Reshaping a nanobody against a DUF5071 protein

The surface this nanobody covers is built mostly from helices, with a few loop residues among them, and it mixes greasy, polar and charged side chains. It belongs to a DUF5071 domain-containing protein from Bacteroidota. Every structure and every verdict on binding here comes from computation, with no measurement behind it.

The target sequence: MQPQLPKHKGDLEAIADLKNYSYEQVKPIVPELLTWLQDLNWPVAGPIALYLQSIAKHITDDIIAILRGQDEVWKYWLVLVFGTNATAPIDPKLLAEFKRIATQPTKAEIAEETQELALEVIKKTKT

The starting nanobody, 113 residues long: QVQLQESGGGLVQPGGSLRLSCAASGTISNFSYMGWYRQAPGKERELVASIFWDESTFYAESVEGRFTISRDNVKNTLYLQMNSLKPEDTAMYYCRDYVSRSWGQGTQVTVSS

Modelled complex:
């Protein structure tokens, strides 16, 4: 069976089995799966976020690329999902990016409240 | 879009217990990440506890083992059970829904000897 992408924001049926796939099975569609995290108010975003957390160590570079990009709302959601509510130890490269946001935020990162989330990541992670 | 209202604060002796509630109303998504924050006078607001939509939880080290966060998805209510309260727990407690980015108005907890 092949993993499917949602056809729209509410397409829960398309992703009902997503949690059963390995990273190797979803690898080609990871960038597209991450686009569904641009607004966590979307019905499909929660289940997709939960799945992507389970493979976070494999997709660190994909996450960092978005954190360094221009979509400030998307950055907020990724810090929330992969930082503040991370379910496993955070990759050192990703943690360094969260630390940069926490201590040297851009004006946009402050305005979007992304710095506030990154500060929570620092408090959550010991040393 | 989402409105949050805290309740359950009050005055309590050290070692006592309180249970805070946060009622959520308005457009509530299938997904929520909620938390409790507190702010003591002259201090920065700090995260106390959070709960994710898969029911996983996080606790600040200062409250771990004493506080329990929980949620009733039927009532759309977030709870904070606070046991073994200390004077250091005195603060205004705020509820937050990260998805809607809403804050509650706060409820005061005062622990005094």
């Amino acid at each position: 069976m092949q993993p499917q992408l949602p056809k729209h924001k509410g397409d829960l049926e398309a992703i009902a089995d997503l949690k059963n796939y390995s990273y190797e099975q979803v690898k080609p569609i990871v960038p597209e799966l991450l686009t569904w995290l641009q607004d966590l108010n979307w019905p499909v975003a929660g289940p997709i976020a939960l799945y992507l957390q389970s493979i976070a160590k494999h997709i660190t570079d994909d996450i960092i690329a978005i954190l360094r990009g221009q979509d400030e709302v998307w950055k907020y959601w990724l810090v929330l999902v992969f930082g503040t509510n991370a379910t496993a130890p955070i990759d050192p490269k990703l943690l360094a990016e969260f630390k940069r946001i926490a201590t040297q935020p851009t004006k946009a990162e402050i305005a979007e409240e992304t710095q506030e989330l990154a500060l929570e990541v620092i408090k959550k992670t010991k040393t | 879009q989402v409105q949050l209202q805290e309740s359950g604060g009050g005055l309590v002796q050290p070692g006592g217990s309180l249970r805070l509630s946060c009622a959520a109303s308005g457009t509530i998504s299938n997904f929520s990440y909620m938390g409790w924050y507190r702010q003591a006078p002259g201090k920065e607001r700090e995260l106390v506890a959070s709960i994710f939509w898969d029911e996983s939880t996080f606790y600040a080290e200062s409250v771990e083992g004493r506080f329990t966060i929980s949620r009733d998805n039927v009532k759309n209510t977030l709870y904070l059970q606070m046991n073994s309260l200390k004077p250091e727990d005195t603060a205004m407690y705020y509820c937050r829904d990260y998805v809607s980015r809403s804050w509650g108005q706060g409820t005061q907890v005062t622990v005094s000897s």

Residues are numbered straight along each chain, without an antibody numbering scheme, and CDR1 to CDR3 are the nanobody's binding loops. A script picks the replacements, always in the binder, and each mutant is built on and compared with the best design so far.

What do F31I, F58Y and V99R do, one in each CDR? The starting design has no reliable placement on the target, so the old residues have no known partners. The mutant comes out behind in the prediction. It also fails to settle, leaving no contacts to explain why.

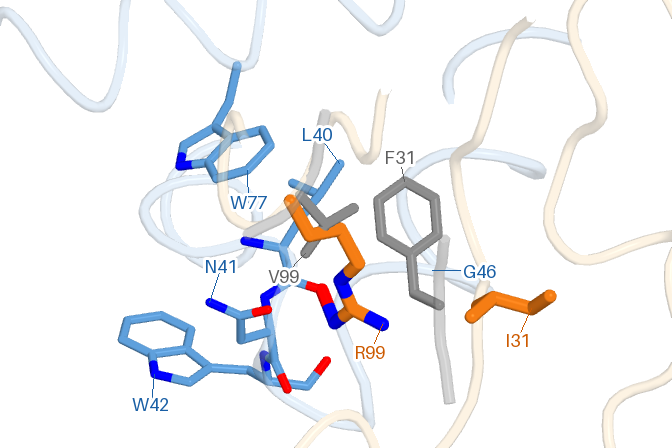
V99R and F31I with target L40, N41, W42, G46 and W77; old side chains are gray, new ones orange and target residues blue. Dashes in these pictures mark polar contacts in a single prediction; the text goes by what most predictions agree on, which may be fewer bonds.

How about Y33R in CDR1 with R101Y in CDR3, trading an aromatic ring and a positive charge between two positions with no established contacts? This mutant scores below the starting design. Its position is just as uncertain, so the cause is unclear.

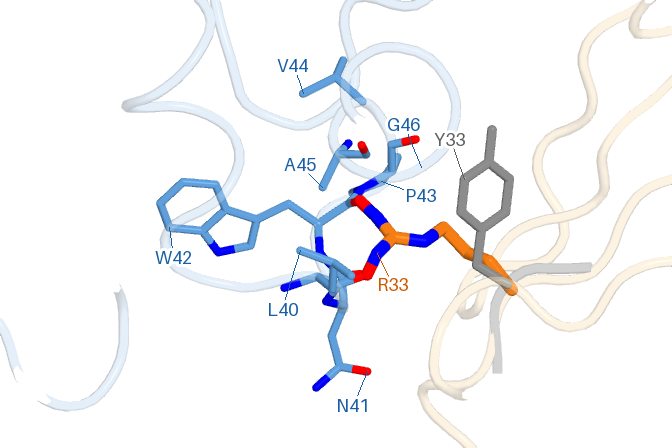
Y33R with target L40, N41, W42 and G46, the old binder overlaid on the new pose.

What happens with W53F in CDR2 and R96N in CDR3, shrinking two side chains whose partners are likewise unknown? The prediction puts the mutant behind, again with no dependable interface to interpret. The starting design stays.

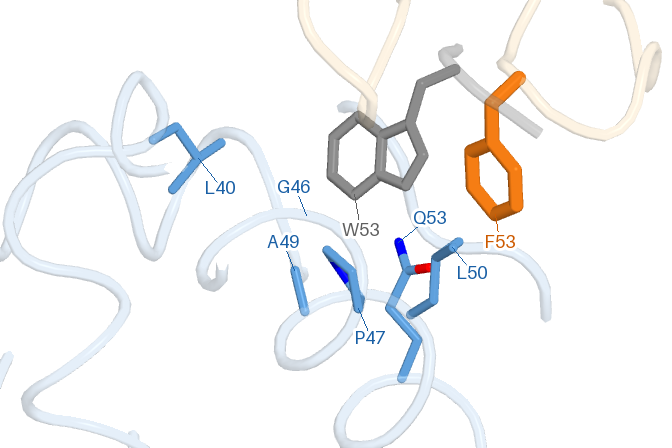
W53F with target L40, G46, A49, L50 and Q53.

What about F31T and Y33F in CDR1 with S56R in CDR2, where the old residues also lack defined contacts? The modelled interface improves greatly, and this becomes the best design so far. The nanobody now has a definite position: T31 grazes target G46, F33 rests against target L40, L80 and N85, and R56 lies on target T87. A smaller residue at 31 and a greasier ring at 33 may let CDR1 sit down, though no replacement can be credited individually.

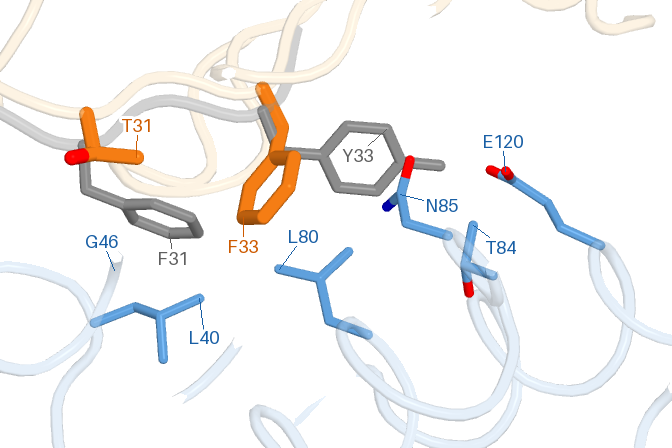
Y33F and F31T with target L40, G46, L80, T84 and N85.

What comes of S29T, S50A and R101I? Binder S29 and S50 only brush target L40 and K124, respectively. Binder R101 lies against target Y76, forms salt bridges with target E112 and E113, and hydrogen bonds to the E112 backbone. The mutant scores far below the best design so far and has no reliable placement. Isoleucine cannot pair with glutamates, which is a likely contributor.

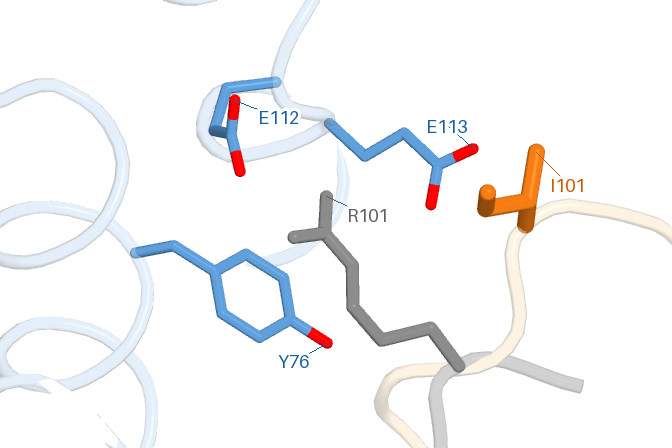
R101I with target Y76, E112 and E113, overlaid on the earlier pose.

How do S29L, D54G and Y98L fare? Binder S29 skims target L40, and binder D54 leans on target L50. Binder Y98 covers target L80 and L117, hydrogen bonds to target E120, and bonds to target Y76 through its own backbone. The modelled interface deteriorates sharply, and the placement becomes uncertain. Leucine at 98 offers E120 no polar partner, while glycine may loosen CDR2.

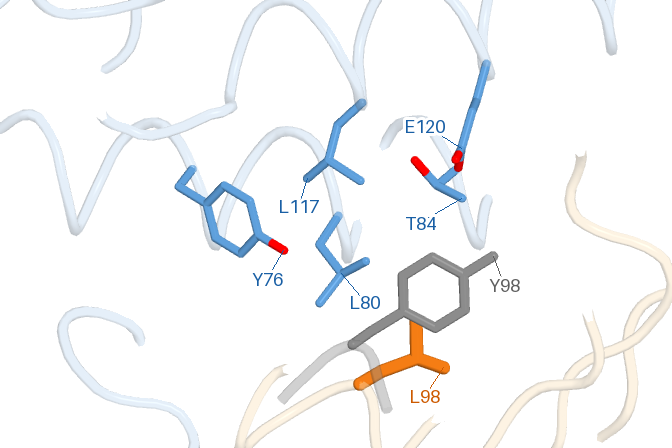
Y98L with target Y76, L80, L117 and E120.

What follows from F33N and F52Y, which make two positions more polar? Binder F33 sits on target L40, L80 and N85, and binder F52 on target Q53 and N85. The mutant comes out far ahead in the prediction, and both replacements carry forward. N33 hydrogen bonds to target N85, while Y52 lies against target T84 and K124 and hydrogen bonds to target E120.

Neighbors adjust too. Binder S50 gains a hydrogen bond to target E120, and binder R56 bonds to the backbone of target N85 but nears the like charge of target K124. Binder W53 leaves target L40 and A49. The gain plausibly comes from matching polar target groups with polar partners.

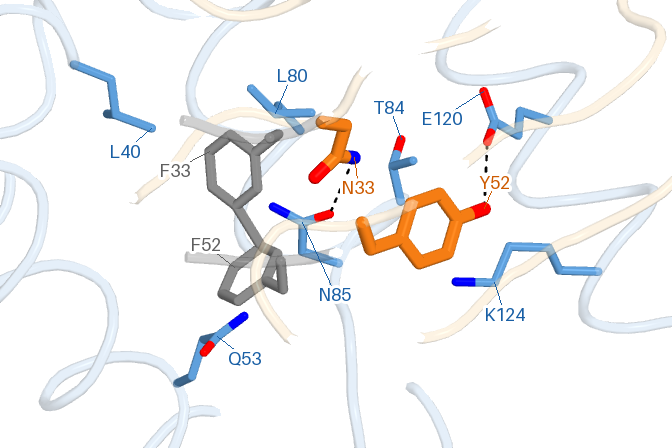
F52Y and F33N with target L80, T84, N85, E120 and K124.

Where do S50Q, Y52L and R101F lead? Binder S50 and Y52 both hydrogen bond to target E120, while binder R101 rests on target Y76 and W77 and pairs with target E112. The mutant falls far behind in the prediction, with no settled position. Two hydroxyls and a positive charge disappear together, probably leaving both glutamates poorly served.

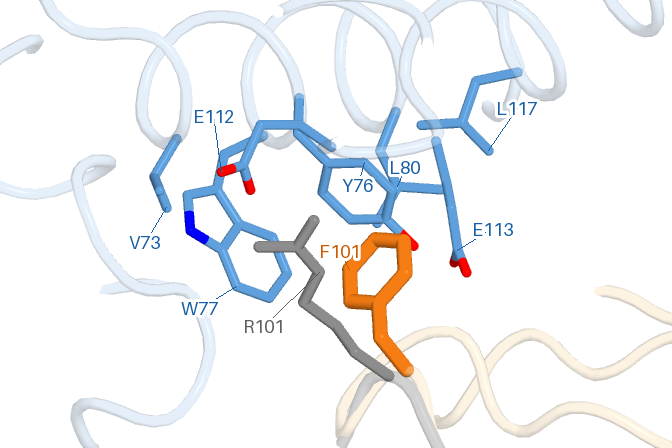
R101F with target Y76, W77, E112 and E113, overlaid on the earlier pose.

What is the effect of R56N, Y98R and R101I? Binder R56 bonds to the backbone of target N85 and A86, binder Y98 spans target L80, L117 and E120, and binder R101 pairs with target E112. This combination scores far below the best design so far and cannot be placed with confidence. Arginine at 98 could in principle suit E120, so the missing charge at 101 is a more natural suspect.

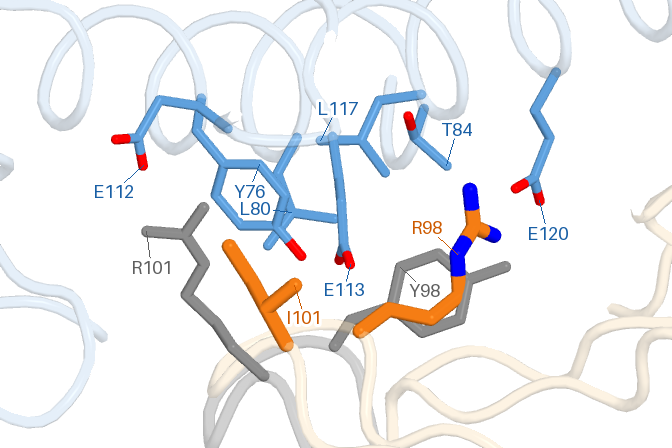
Y98R and R101I with target Y76, L80, E112, L117 and E120, overlaid on the earlier pose.

What if CDR3 takes R96I and Y98F? Binder R96 hydrogen bonds to target Y76 and forms a salt bridge with target E113, and binder Y98 hydrogen bonds to target E120. The modelled interface deteriorates badly, leaving no trustworthy placement. Neither new side chain can donate a hydrogen bond, which probably matters on this acidic stretch.

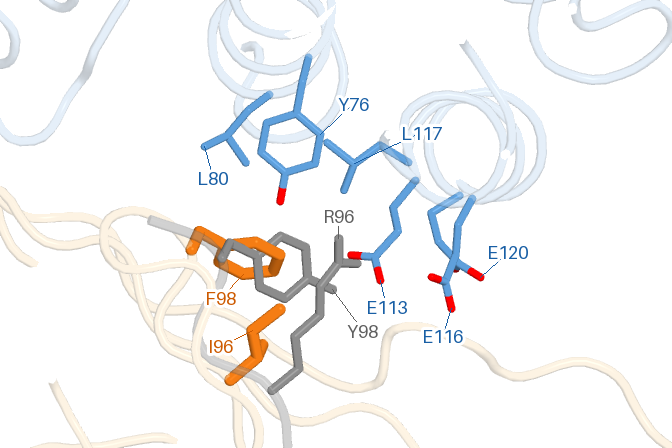
Y98F and R96I with target Y76, E113, L117 and E120.

How does the design respond to N33T, R96I and R101F? Binder N33 hydrogen bonds to target N85, and the two arginines pair with target E113 and E112. The prediction puts this mutant far behind, without a definite position. Greasy side chains replace both positive charges, and the shorter threonine may not reach N85.

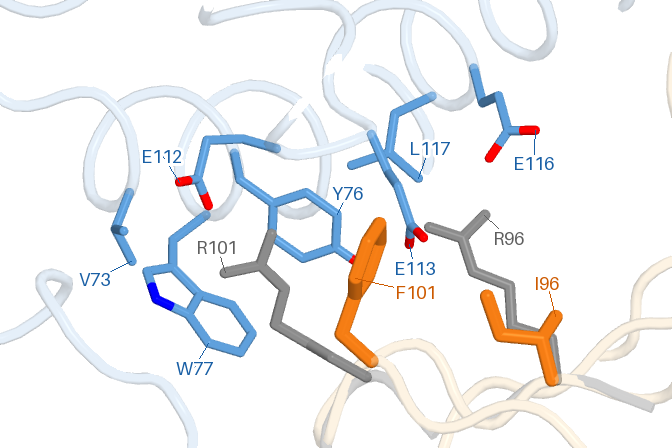
R101F and R96I with target Y76, W77, E112 and E113, overlaid on the earlier pose.

What about Y52L, R56N and R101S? These binder positions currently bond to target E120, the backbone of target N85 and A86, and target E112, respectively. The mutant scores well below the best design so far, and its placement is unreliable. A small polar residue at 101 may be no better a substitute than a greasy one, though the loss of tyrosine at 52 could also be responsible.

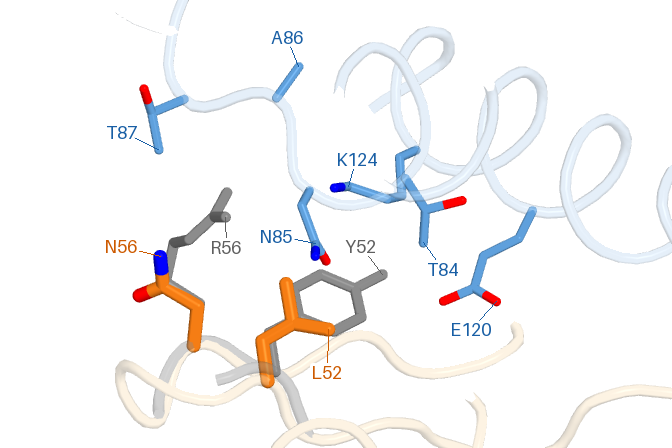
Y52L and R56N with target T84, N85, A86, E120 and K124, overlaid on the earlier pose.

What do S50H, Y52S and R56I do, all within CDR2? Binder S50 and Y52 share target E120, and binder R56 holds the backbone of target N85 and A86. The modelled interface deteriorates greatly, although the nanobody still finds a position. H50 rests on target T84, S52 just reaches target N85, and I56 has no lasting contact.

Binder Y37 picks up target E120 and binder R101 gains a salt bridge to target E113, but framework R45 and W103 lose their hold on target E116 and E113, respectively. The new bonds apparently cannot make up for the lost ones and the missing tyrosine ring.

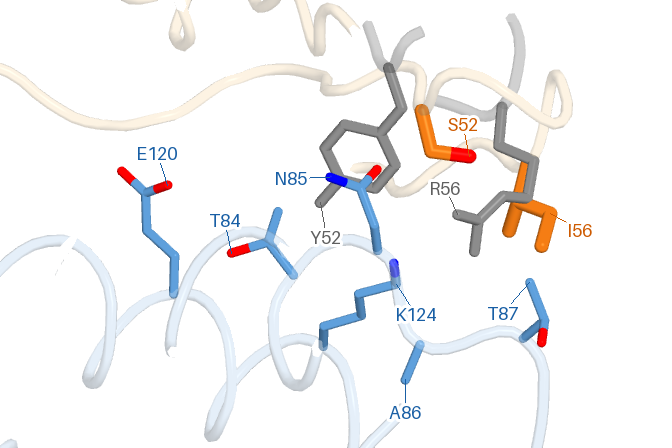
R56I and Y52S with target T84, N85, A86, E120 and K124.

How do T31L and R101I turn out? Binder T31 sits against target G46, and binder R101 against target Y76, W77 and E112. The mutant comes out far behind in the prediction, with no clear placement. Leucine may crowd the close approach to glycine, and the salt bridge from 101 is once more impossible.

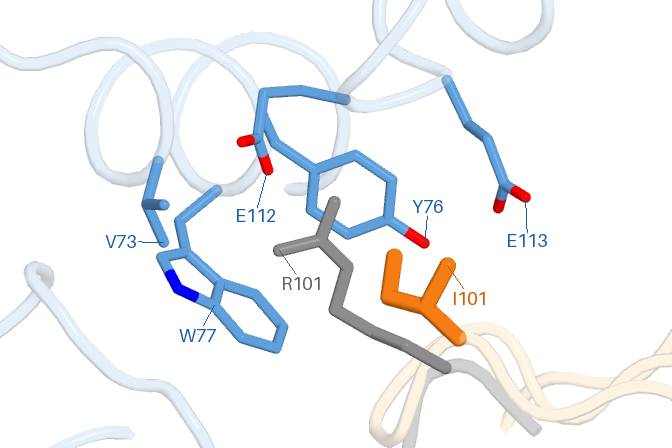
R101I with target Y76, W77, E112 and E113, overlaid on the earlier pose.

What happens under Y52F, W53G and R56S? Binder Y52 hydrogen bonds to target E120, binder W53 lies on target L50 and N85, and binder R56 bonds to the target backbone near K124. The result scores far below the best design so far and does not settle. Losing the hydroxyl at 52 and the whole side chain at 53 may deprive CDR2 of its grip.

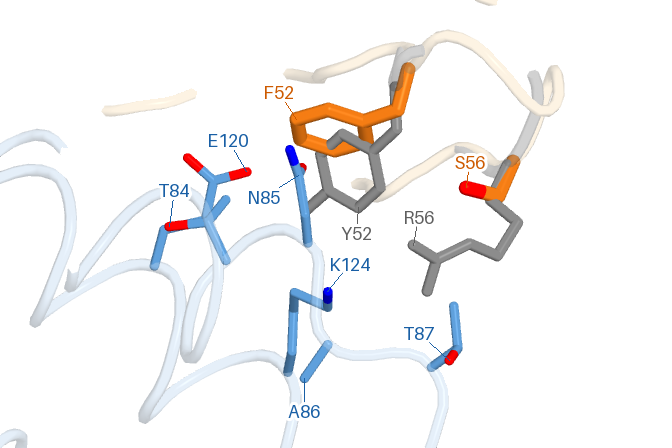
Y52F and R56S with target T84, N85, E120 and K124, overlaid on the earlier pose.

And what of W53Q, R56S and Y98R? Binder W53 covers target L50 and N85, binder R56 bonds to the target backbone beside the like-charged K124, and binder Y98 touches target Y76, L80, L117 and E120. The modelled interface improves, and this is the new best design so far. Binder Q53 hydrogen bonds to the target's own Q53 and to its N85. R98 forms a salt bridge with target E120 while keeping the L117 contact and the backbone bond to Y76. S56 only grazes target K124, presumably easing the repulsion.

Binder T31 gains target L50 and a backbone bond to target N85, and binder N33 now touches target L80. Binder R96 loses its bond to target Y76, and binder V99 its packing on target N41 and W77. R56S and Y98R each appeared in a losing mutant, so their effect seems to depend on their company: here Y52 and R101 remain.

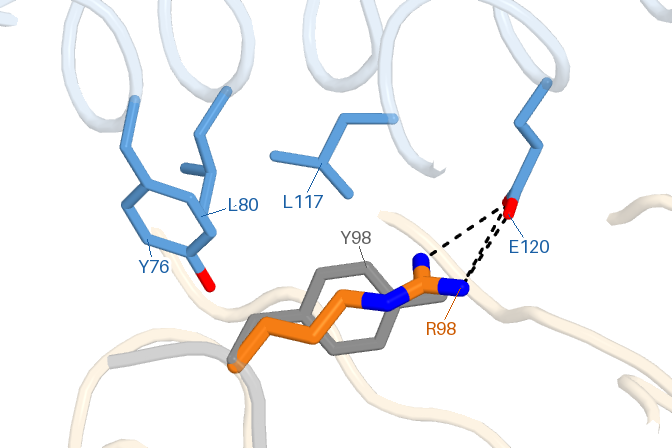
Y98R with target Y76, L80, L117 and E120.

What results from N33T, Q53S and E55G? Binder N33 hydrogen bonds to target T84 and N85, binder Q53 to target Q53 and N85, and binder E55 has no lasting partner. The mutant drops far behind in the prediction and loses its defined position. The shorter hydroxyl side chains probably cannot reproduce the amides' bonds around N85, and glycine may loosen the loop.

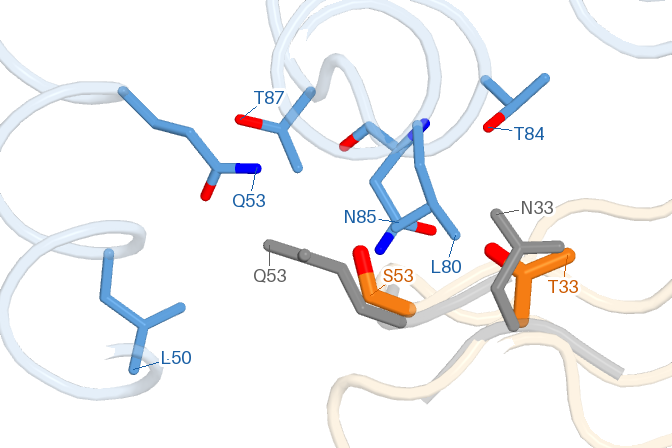
N33T and Q53S with target Q53, L80, T84 and N85, overlaid on the earlier pose.

The best design overall carries F31T, Y33N, F52Y, W53Q and Y98R, with position 56 back at its original serine. It scores far above the start, and its interface is predicted with confidence.

Its sequence: QVQLQESGGGLVQPGGSLRLSCAASGTISNTSNMGWYRQAPGKERELVASIYQDESTFYAESVEGRFTISRDNVKNTLYLQMNSLKPEDTAMYYCRDRVSRSWGQGTQVTVSS

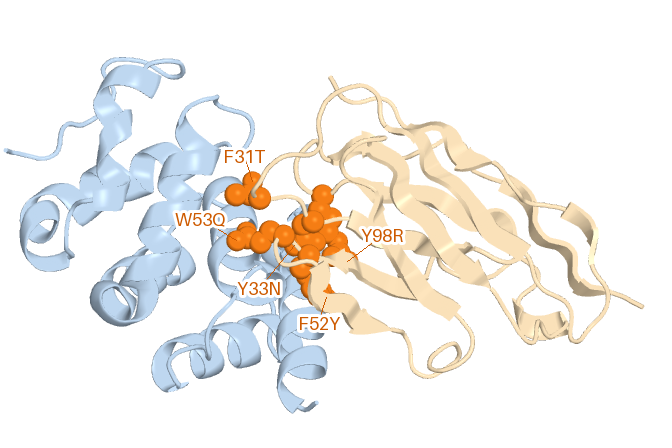
The final complex, with the target pale blue, the binder pale orange and side chains that differ from the start as orange spheres.

The predictions favor a binder that answers this target's glutamates with positive charges and hydroxyls. Binder R96, R98 and R101 pair with target E113, E120 and E112, respectively, while binder S50 and Y52 also hydrogen bond to target E120. Around target N85, they favor amides at binder 33 and 53, with a small threonine at 31 against target G46 and L50. The framework helps too, with binder Y37 on target E116 and binder L47 on target E120.

The changes to avoid are removing the charge at binder 96 or 101, replacing the tyrosine at 52, putting a purely greasy residue at 98, and shortening the amides. Position 56 seems able to do without a positive charge beside target K124. Because the replacements always come in groups, these preferences are inferences from the predicted patterns.